Researcher: A binder at this site has to cover a nonpolar patch of helix and strand while accommodating the charged side chains around it. The target is a creatinase N-terminal domain-containing protein from Paracoccus.

Target sequence: MPPVSLPRDGFAPRRLALRAIMDGRGVDAVILSRPRSLAHYGGLAAPGGALLVVTAREALLLQTGGWERAAALLPKGCALGHENAAAEELAILVQALGPRRVLCLAAEIARQVGGR

Starting minibinder, 94 residues: SSNRRIRALIEIEIEDEDGERETFVALVETEFEDGEIEIDLEIEDRHGRQRRVHFIVEIIGDLEPGPYRRIRNRSEGVRVVGFILLSVRDLDAN

Predicted complex (target, then binder):
């Protein structure tokens, strides 16, 4: 299945808040995999295996293809954000993209997702 | 003693000629031999420059995830000032 660019929907303001975190940390793209984050930023319930890739201009839902497919969508040289991705998942990203700046944004995301 | 082929996910902090530091994550295949890992890779710094990063890490004890401080640098201009083994897999083990 091709990636789906999420439209301007009721979750778009939440994605703007995520982009503010990205700007502050110098991150070009964030890969979201946790159910709470997918629900919060994408409105996805029970999204088994899905990833949401958020860039400055798009939010791309990947329902299939996993972390390899996510890496293929990213520009060369991008700085990446994740929220506590497993070592195996990070290995997939850096194998596809080469060495790069990778930052964990879990604390910042947790404040937005569960912070009230 | 025999060497072990490994695949390691590493986090490195590098320092350039100007004292600027950046942190990178890389996946490398190398050998763990005589308590050492030698790593030779290229990175793209924040200014878009390709930089060679070549260093040896001394591993005291078992090869386990965690930070290691005994680093010998082998490249000019850029040196590794921090090293964390995030994960490791023995490629010779099945």
């Amino acid at each position: 299945m091709p990636p789906v660019s999420l439209p301007r929907d009721g979750f778009a303001p939440r994605r703007l808040a995520l982009r503010a975190i990205m700007d502050g940390r110098g991150v070009d793209a964030v890969i979201l995999s946790r159910p709470r984050s997918l629900a919060h930023y994408g409105g996805l319930a029970a999204p088994g295996g899905a990833l949401l890739v958020v860039t400055a201009r798009e939010a791309l839902l990947l329902q299939t293809g996993g972390w390899e497919r996510a890496a293929a969508l990213l520009p060369k040289g991008c700085a990446l954000g994740h929220e506590n991705a497993a070592a195996e998942e990070l290995a997939i990203l850096v194998q596809a993209l080469g060495p790069r700046r990778v930052l964990c944004l879990a604390a910042e995301i947790a404040r937005q997702v569960g912070g009230r | 003693s025999s060497n072990r082929r490994i695949r390691a996910l590493i986090e490195i902090e590098i320092e350039d000629e100007d004292g600027e530091r950046e942190t990178f994550v890389a996946l490398v295949e190398t050998e763990f031999e005589d308590g050492e890992i030698e790593i030779d890779l290229e990175i793209e710094d924040r200014h878009g420059r390709q930089r060679r990063v070549h260093f040896i890490v001394e591993i005291i004890g078992d090869l386990e995830p965690g930070p290691y401080r005994r680093i010998r640098n082998r490249s000019e201009g850029v040196r590794v000032v921090g090293f964390i083994l995030l994960s490791v897999r023995d490629l010779d083990a099945n």

Modeller: All structures and binding changes here come from computation, with nothing measured at the bench. Initially, the binder's second strand makes a backbone hydrogen bond from V25 to target R100. Each candidate swaps binder residues in the baseline, the best design so far.

Researcher: L9, on the first strand, touches target A87, L90 and A91. L27, on the second, meets target A91 and Q95, and L41, on the third, grazes target P99. Is L9→K/L27→R/L41→K predicted to strengthen or weaken binding?

Modeller: To weaken it greatly, with no reliable placement on the target. Burying charges against a largely nonpolar surface is probably costly.

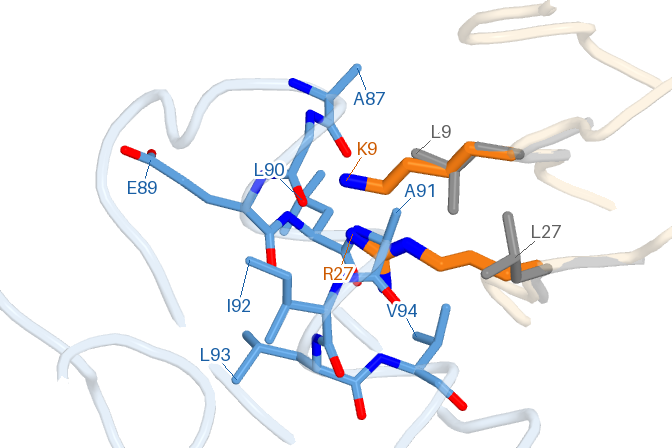
L9→K/L27→R overlaid on the earlier pose near target A87, L90 and A91, with old side chains gray, new ones orange and target residues blue. Throughout, dashed lines are the polar contacts of just the one model drawn; the description keeps to bonds found in a majority of the models.

Researcher: On the second strand, F24 lies against target R100, A26 against P99, and L27 against the helix. How would you classify F24→Y/A26→W/L27→Y?

Modeller: Predicted binding is sharply decreased, and the pose is uncertain. Three larger side chains may crowd the strand.

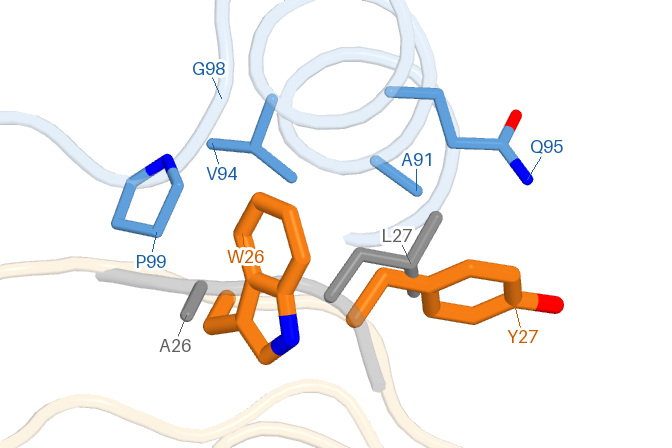
L27→Y/A26→W near target A91, Q95 and P99.

Researcher: Does binding rise with just F24→Y/A26→W, at the contacts with target R100 and P99?

Modeller: No, it is predicted to fall steeply, again without a dependable pose. The loss therefore doesn't require tyrosine at 27.

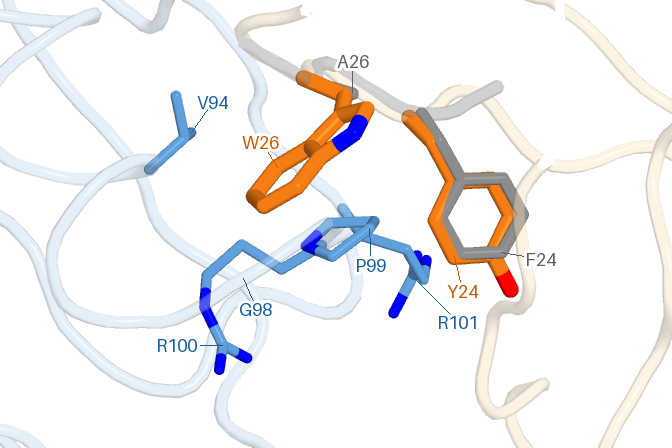
A26→W/F24→Y near target P99, R100 and R101.

Researcher: A26 rests on target P99, which the binder's L41 and E42 only brush. A26→V/L41→Y/E42→D would impair recognition. True?

Modeller: True, modelled recognition suffers badly, and no clear arrangement emerges. Branched valine may fit poorly where alanine sits, though the other swaps could contribute.

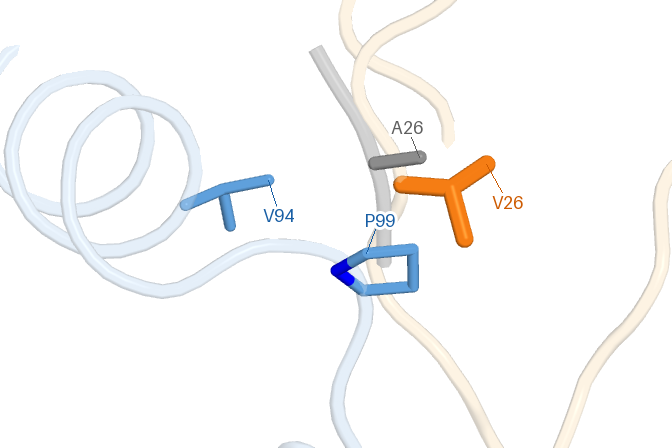
A26→V near target V94 and P99.

Researcher: With L9 on the target helix and A26 on target P99, does L9→I/A26→E hold the target more firmly than the baseline?

Modeller: No, far less firmly in the prediction, which leaves the contacts unresolved. Isoleucine branches closer to the backbone, and glutamate brings charge beside proline; either might spoil the fit.

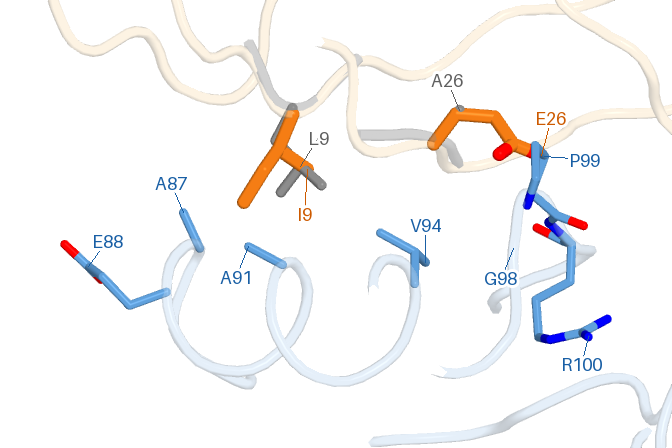
L9→I/A26→E overlaid on the earlier pose near target A87, A91 and P99.

Researcher: Third-strand I43 shares target P99 with A26, while L9 covers the helix. Should L9→Q/A26→G/I43→K strengthen or weaken binding?

Modeller: It is predicted to weaken it severely, with no trustworthy pose. All three swaps give up nonpolar character, and glycine may also loosen the strand.

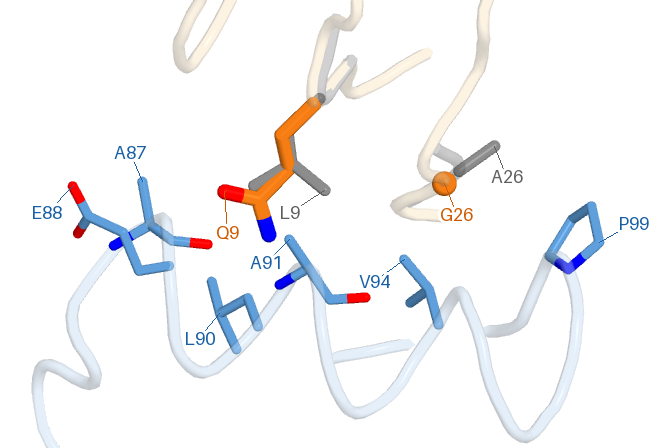
L9→Q/A26→G overlaid on the earlier pose near target A87, L90 and P99.

Researcher: V25 nestles against target V94 and V102, alongside the helix, R100 and P99 contacts of the binder's L9, F24 and A26. How does L9→M/F24→D/V25→D/A26→L classify?

Modeller: Computed binding is greatly decreased, and the binder finds no definite position. Aspartate facing two valines is a plausible cause, but four swaps obscure the blame.

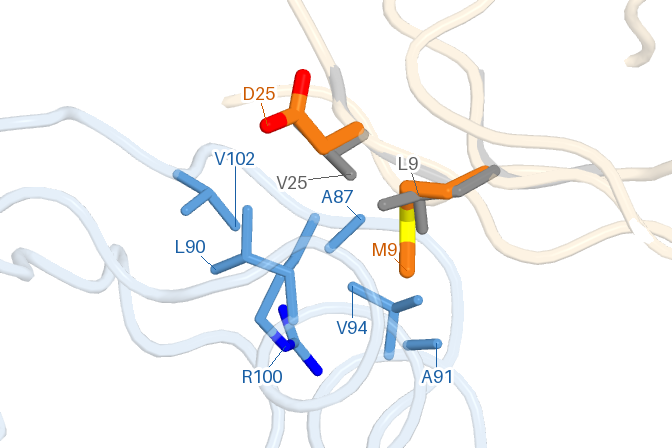
V25→D/L9→M overlaid on the earlier pose near target L90, V94 and V102.

Researcher: Second-strand T23 skims target R101, L9 meets the helix, and V25 meets those valines. Does binding rise after L9→Y/T23→R/V25→A?

Modeller: No, predicted binding plunges, leaving no credible pose. Alanine could leave a gap, tyrosine could crowd the helix, and arginine could repel target R101.

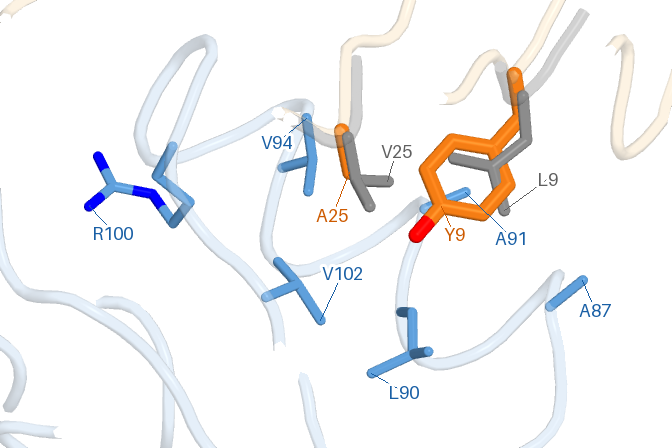
L9→Y/V25→A near target L90, V94 and V102.

Researcher: F24→M/A26→V, changing the residues on target R100 and P99, would impair recognition. True?

Modeller: True, predicted recognition is worse, though the drop is less drastic. The placement is uncertain, but losing the flat ring or enlarging residue 26 might be responsible.

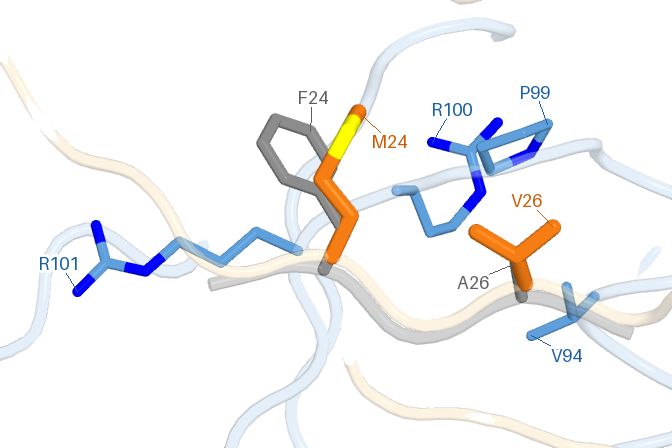
F24→M/A26→V near target P99, R100 and R101.

Researcher: A26 and, faintly, L41 touch target P99, while L27 reaches target A91 and Q95. Is the hold firmer with A26→N/L27→V/L41→V?

Modeller: No, it is expected to be much looser, with no settled pose. Asparagine may suit proline poorly, and the shorter valines may lose packing.

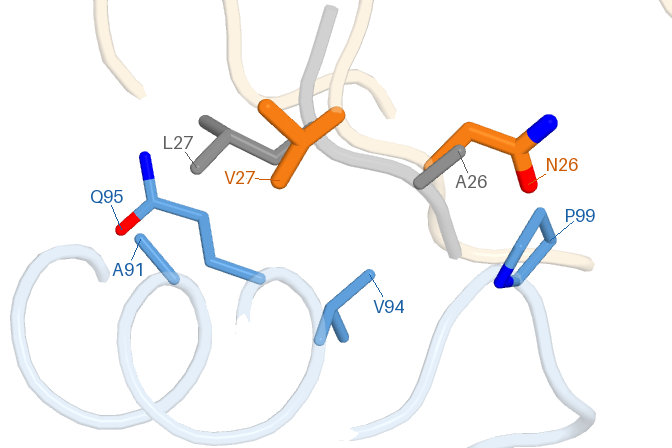
L27→V/A26→N near target A91, Q95 and P99.

Researcher: L27→Y/L41→S/I43→V changes that same helix contact and two residues beside target P99. Stronger or weaker?

Modeller: Predicted to be weaker. Y27 still meets target A91 and Q95, and V43 keeps P99, but S41 makes no lasting contact. These small differences don't clearly explain the loss.

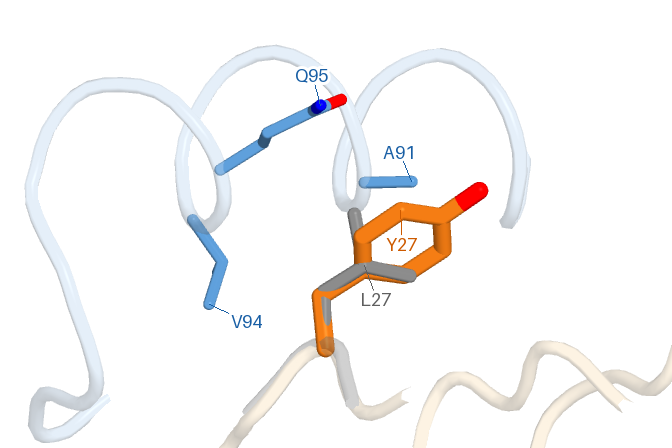
L27→Y near target A91, V94 and Q95.

Researcher: The baseline is still the starting design, where loop residue S2 has no stable target contact and F24 leans on target R100. How would you classify S2→N/F24→Y?

Modeller: Predicted binding is increased, and this becomes the baseline. Y24 spans target R100 and R101, and binder E22 gains packing and a salt bridge with R101. Meanwhile L27 loses target A91, and I43 loses target P99. Since N2 stays unengaged, tyrosine is the likelier contributor, perhaps by laying its ring along the arginines. That also casts suspicion on W26 in the earlier pairing.

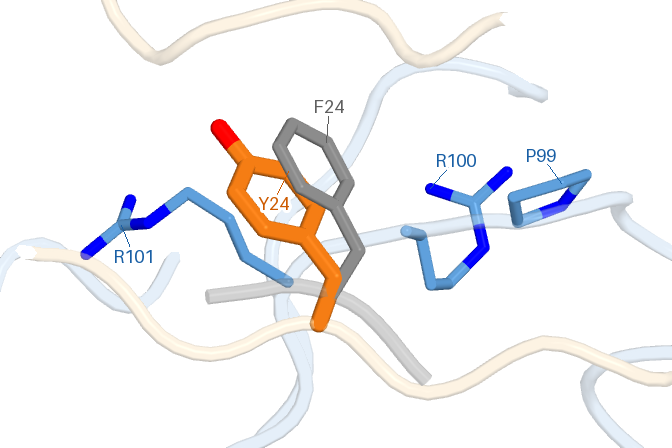
F24→Y near target P99, R100 and R101.

Researcher: The binder's D62 and R74, in loops, and R89, on the sixth strand, have no consistent target contact. Does binding rise after D62→P/R74→L/R89→E?

Modeller: Yes, it rises in the prediction, and all three carry forward. None engages the target, yet binder R7 gains a salt bridge with target E88, I43 regains target P99, and I84 meets target A87. The effect may be indirect, through the binder's shape or charge.

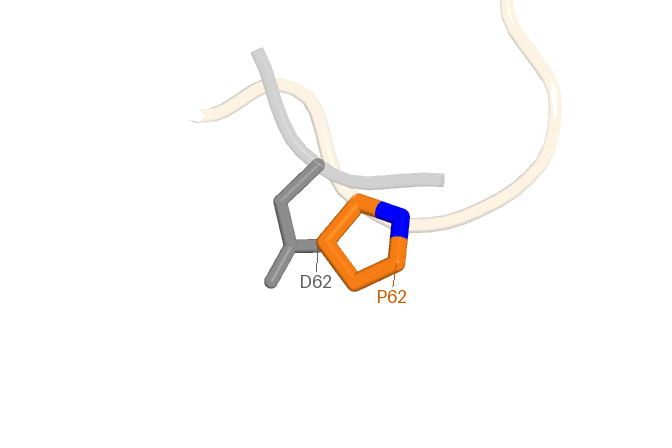
D62→P with the old binder overlaid on the new pose and no target residue near enough to draw.

Researcher: L9 and sixth-strand I84 now share target A87, with L9 also on L90 and A91. L9→W/I84→W would impair recognition. True?

Modeller: True, modelled recognition is heavily impaired, with no convincing pose. Two indole rings probably overfill the space against the helix.

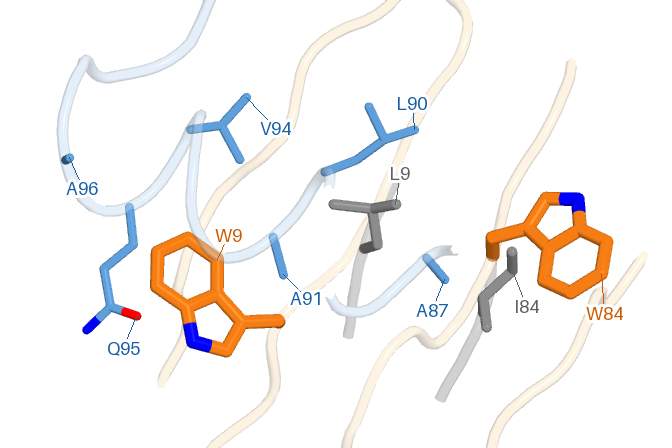
L9→W/I84→W overlaid on the earlier pose near target A87, L90 and A91.

Researcher: In this baseline, L9 sits on the helix, E22 only grazes target R101, and Y24 covers target R100 and R101. Does L9→S/E22→D/Y24→R bind more firmly?

Modeller: No, far less firmly by prediction, and its position is unresolved. Serine likely sacrifices nonpolar packing, aspartate shortens the acid's reach, and arginine faces like charges.

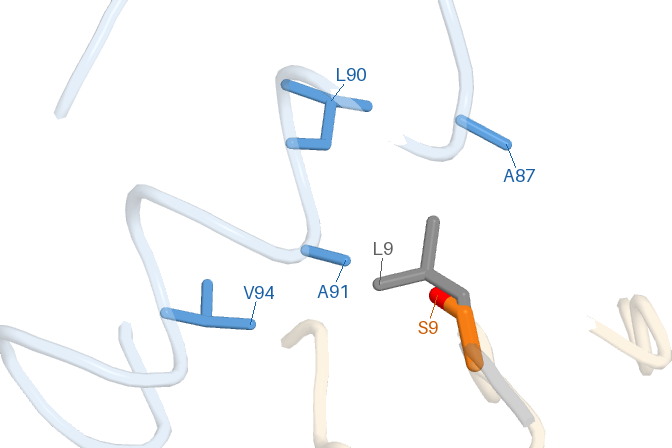
L9→S overlaid on the earlier pose near target A87, L90 and A91.

Researcher: Binder loop residue R46 lies against target R101, positive beside positive. I60 and L63, in a loop, and sixth-strand G82 lack regular target contacts. Does R46→Y/I60→P/L63→I/G82→A strengthen or weaken binding?

Modeller: It is predicted to strengthen it, and all four are kept. Y46 hydrogen-bonds to target D28 and rests against A79 and R101. The other three remain unengaged, and binder R7 loses its bridge to target E88. Trading repulsion for a ring and a hydroxyl plausibly helps, though no candidate isolates that swap.

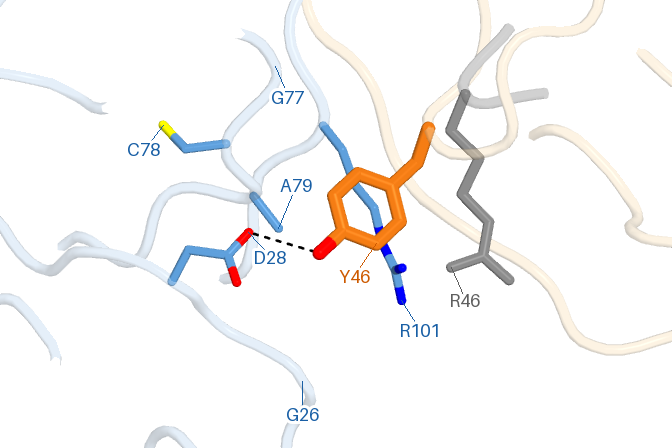
R46→Y near target D28, A79 and R101.

Researcher: Which design comes out best overall?

Modeller: The one carrying S2→N/F24→Y/R46→Y/I60→P/D62→P/L63→I/R74→L/G82→A/R89→E. Its predicted binding is far better than the starting design's, and its interface is modelled with confidence.

Its sequence: SNNRRIRALIEIEIEDEDGERETYVALVETEFEDGEIEIDLEIEDYHGRQRRVHFIVEIPGPIEPGPYRRIRNLSEGVRVVAFILLSVEDLDAN

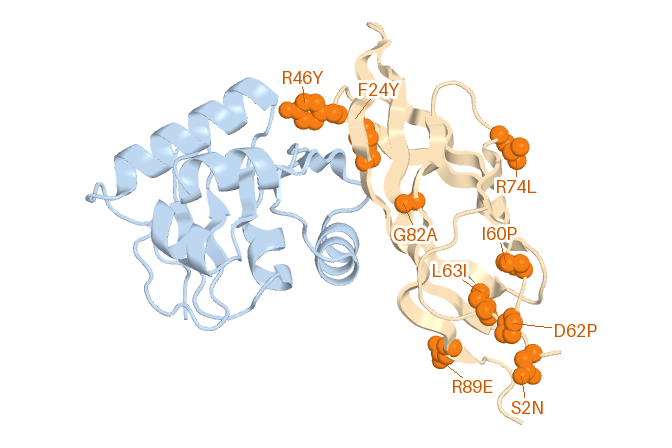
The whole final complex, with the target pale blue, the binder pale orange and side chains changed from the start as orange spheres.

Researcher: What does this target want from a binder?

Modeller: The predictions favor a strand paired with the target's own, through backbone hydrogen bonds from T23 to target V102 and from V25 to target R100. Around it they favor modest nonpolar side chains: the binder's L9, L27, I84 and L86 on the helix, V25 against the target valines, and A26 and I43 on target P99. Near target R100 and R101, they favor tyrosines at binder positions 24 and 46 and glutamate at 22.

They argue against charges or extra bulk in the nonpolar patch, and against positive residues facing the arginines. Every candidate replacing L9, V25 or A26 has weaker predicted binding, though always alongside other swaps, so keeping those three is the cautious choice.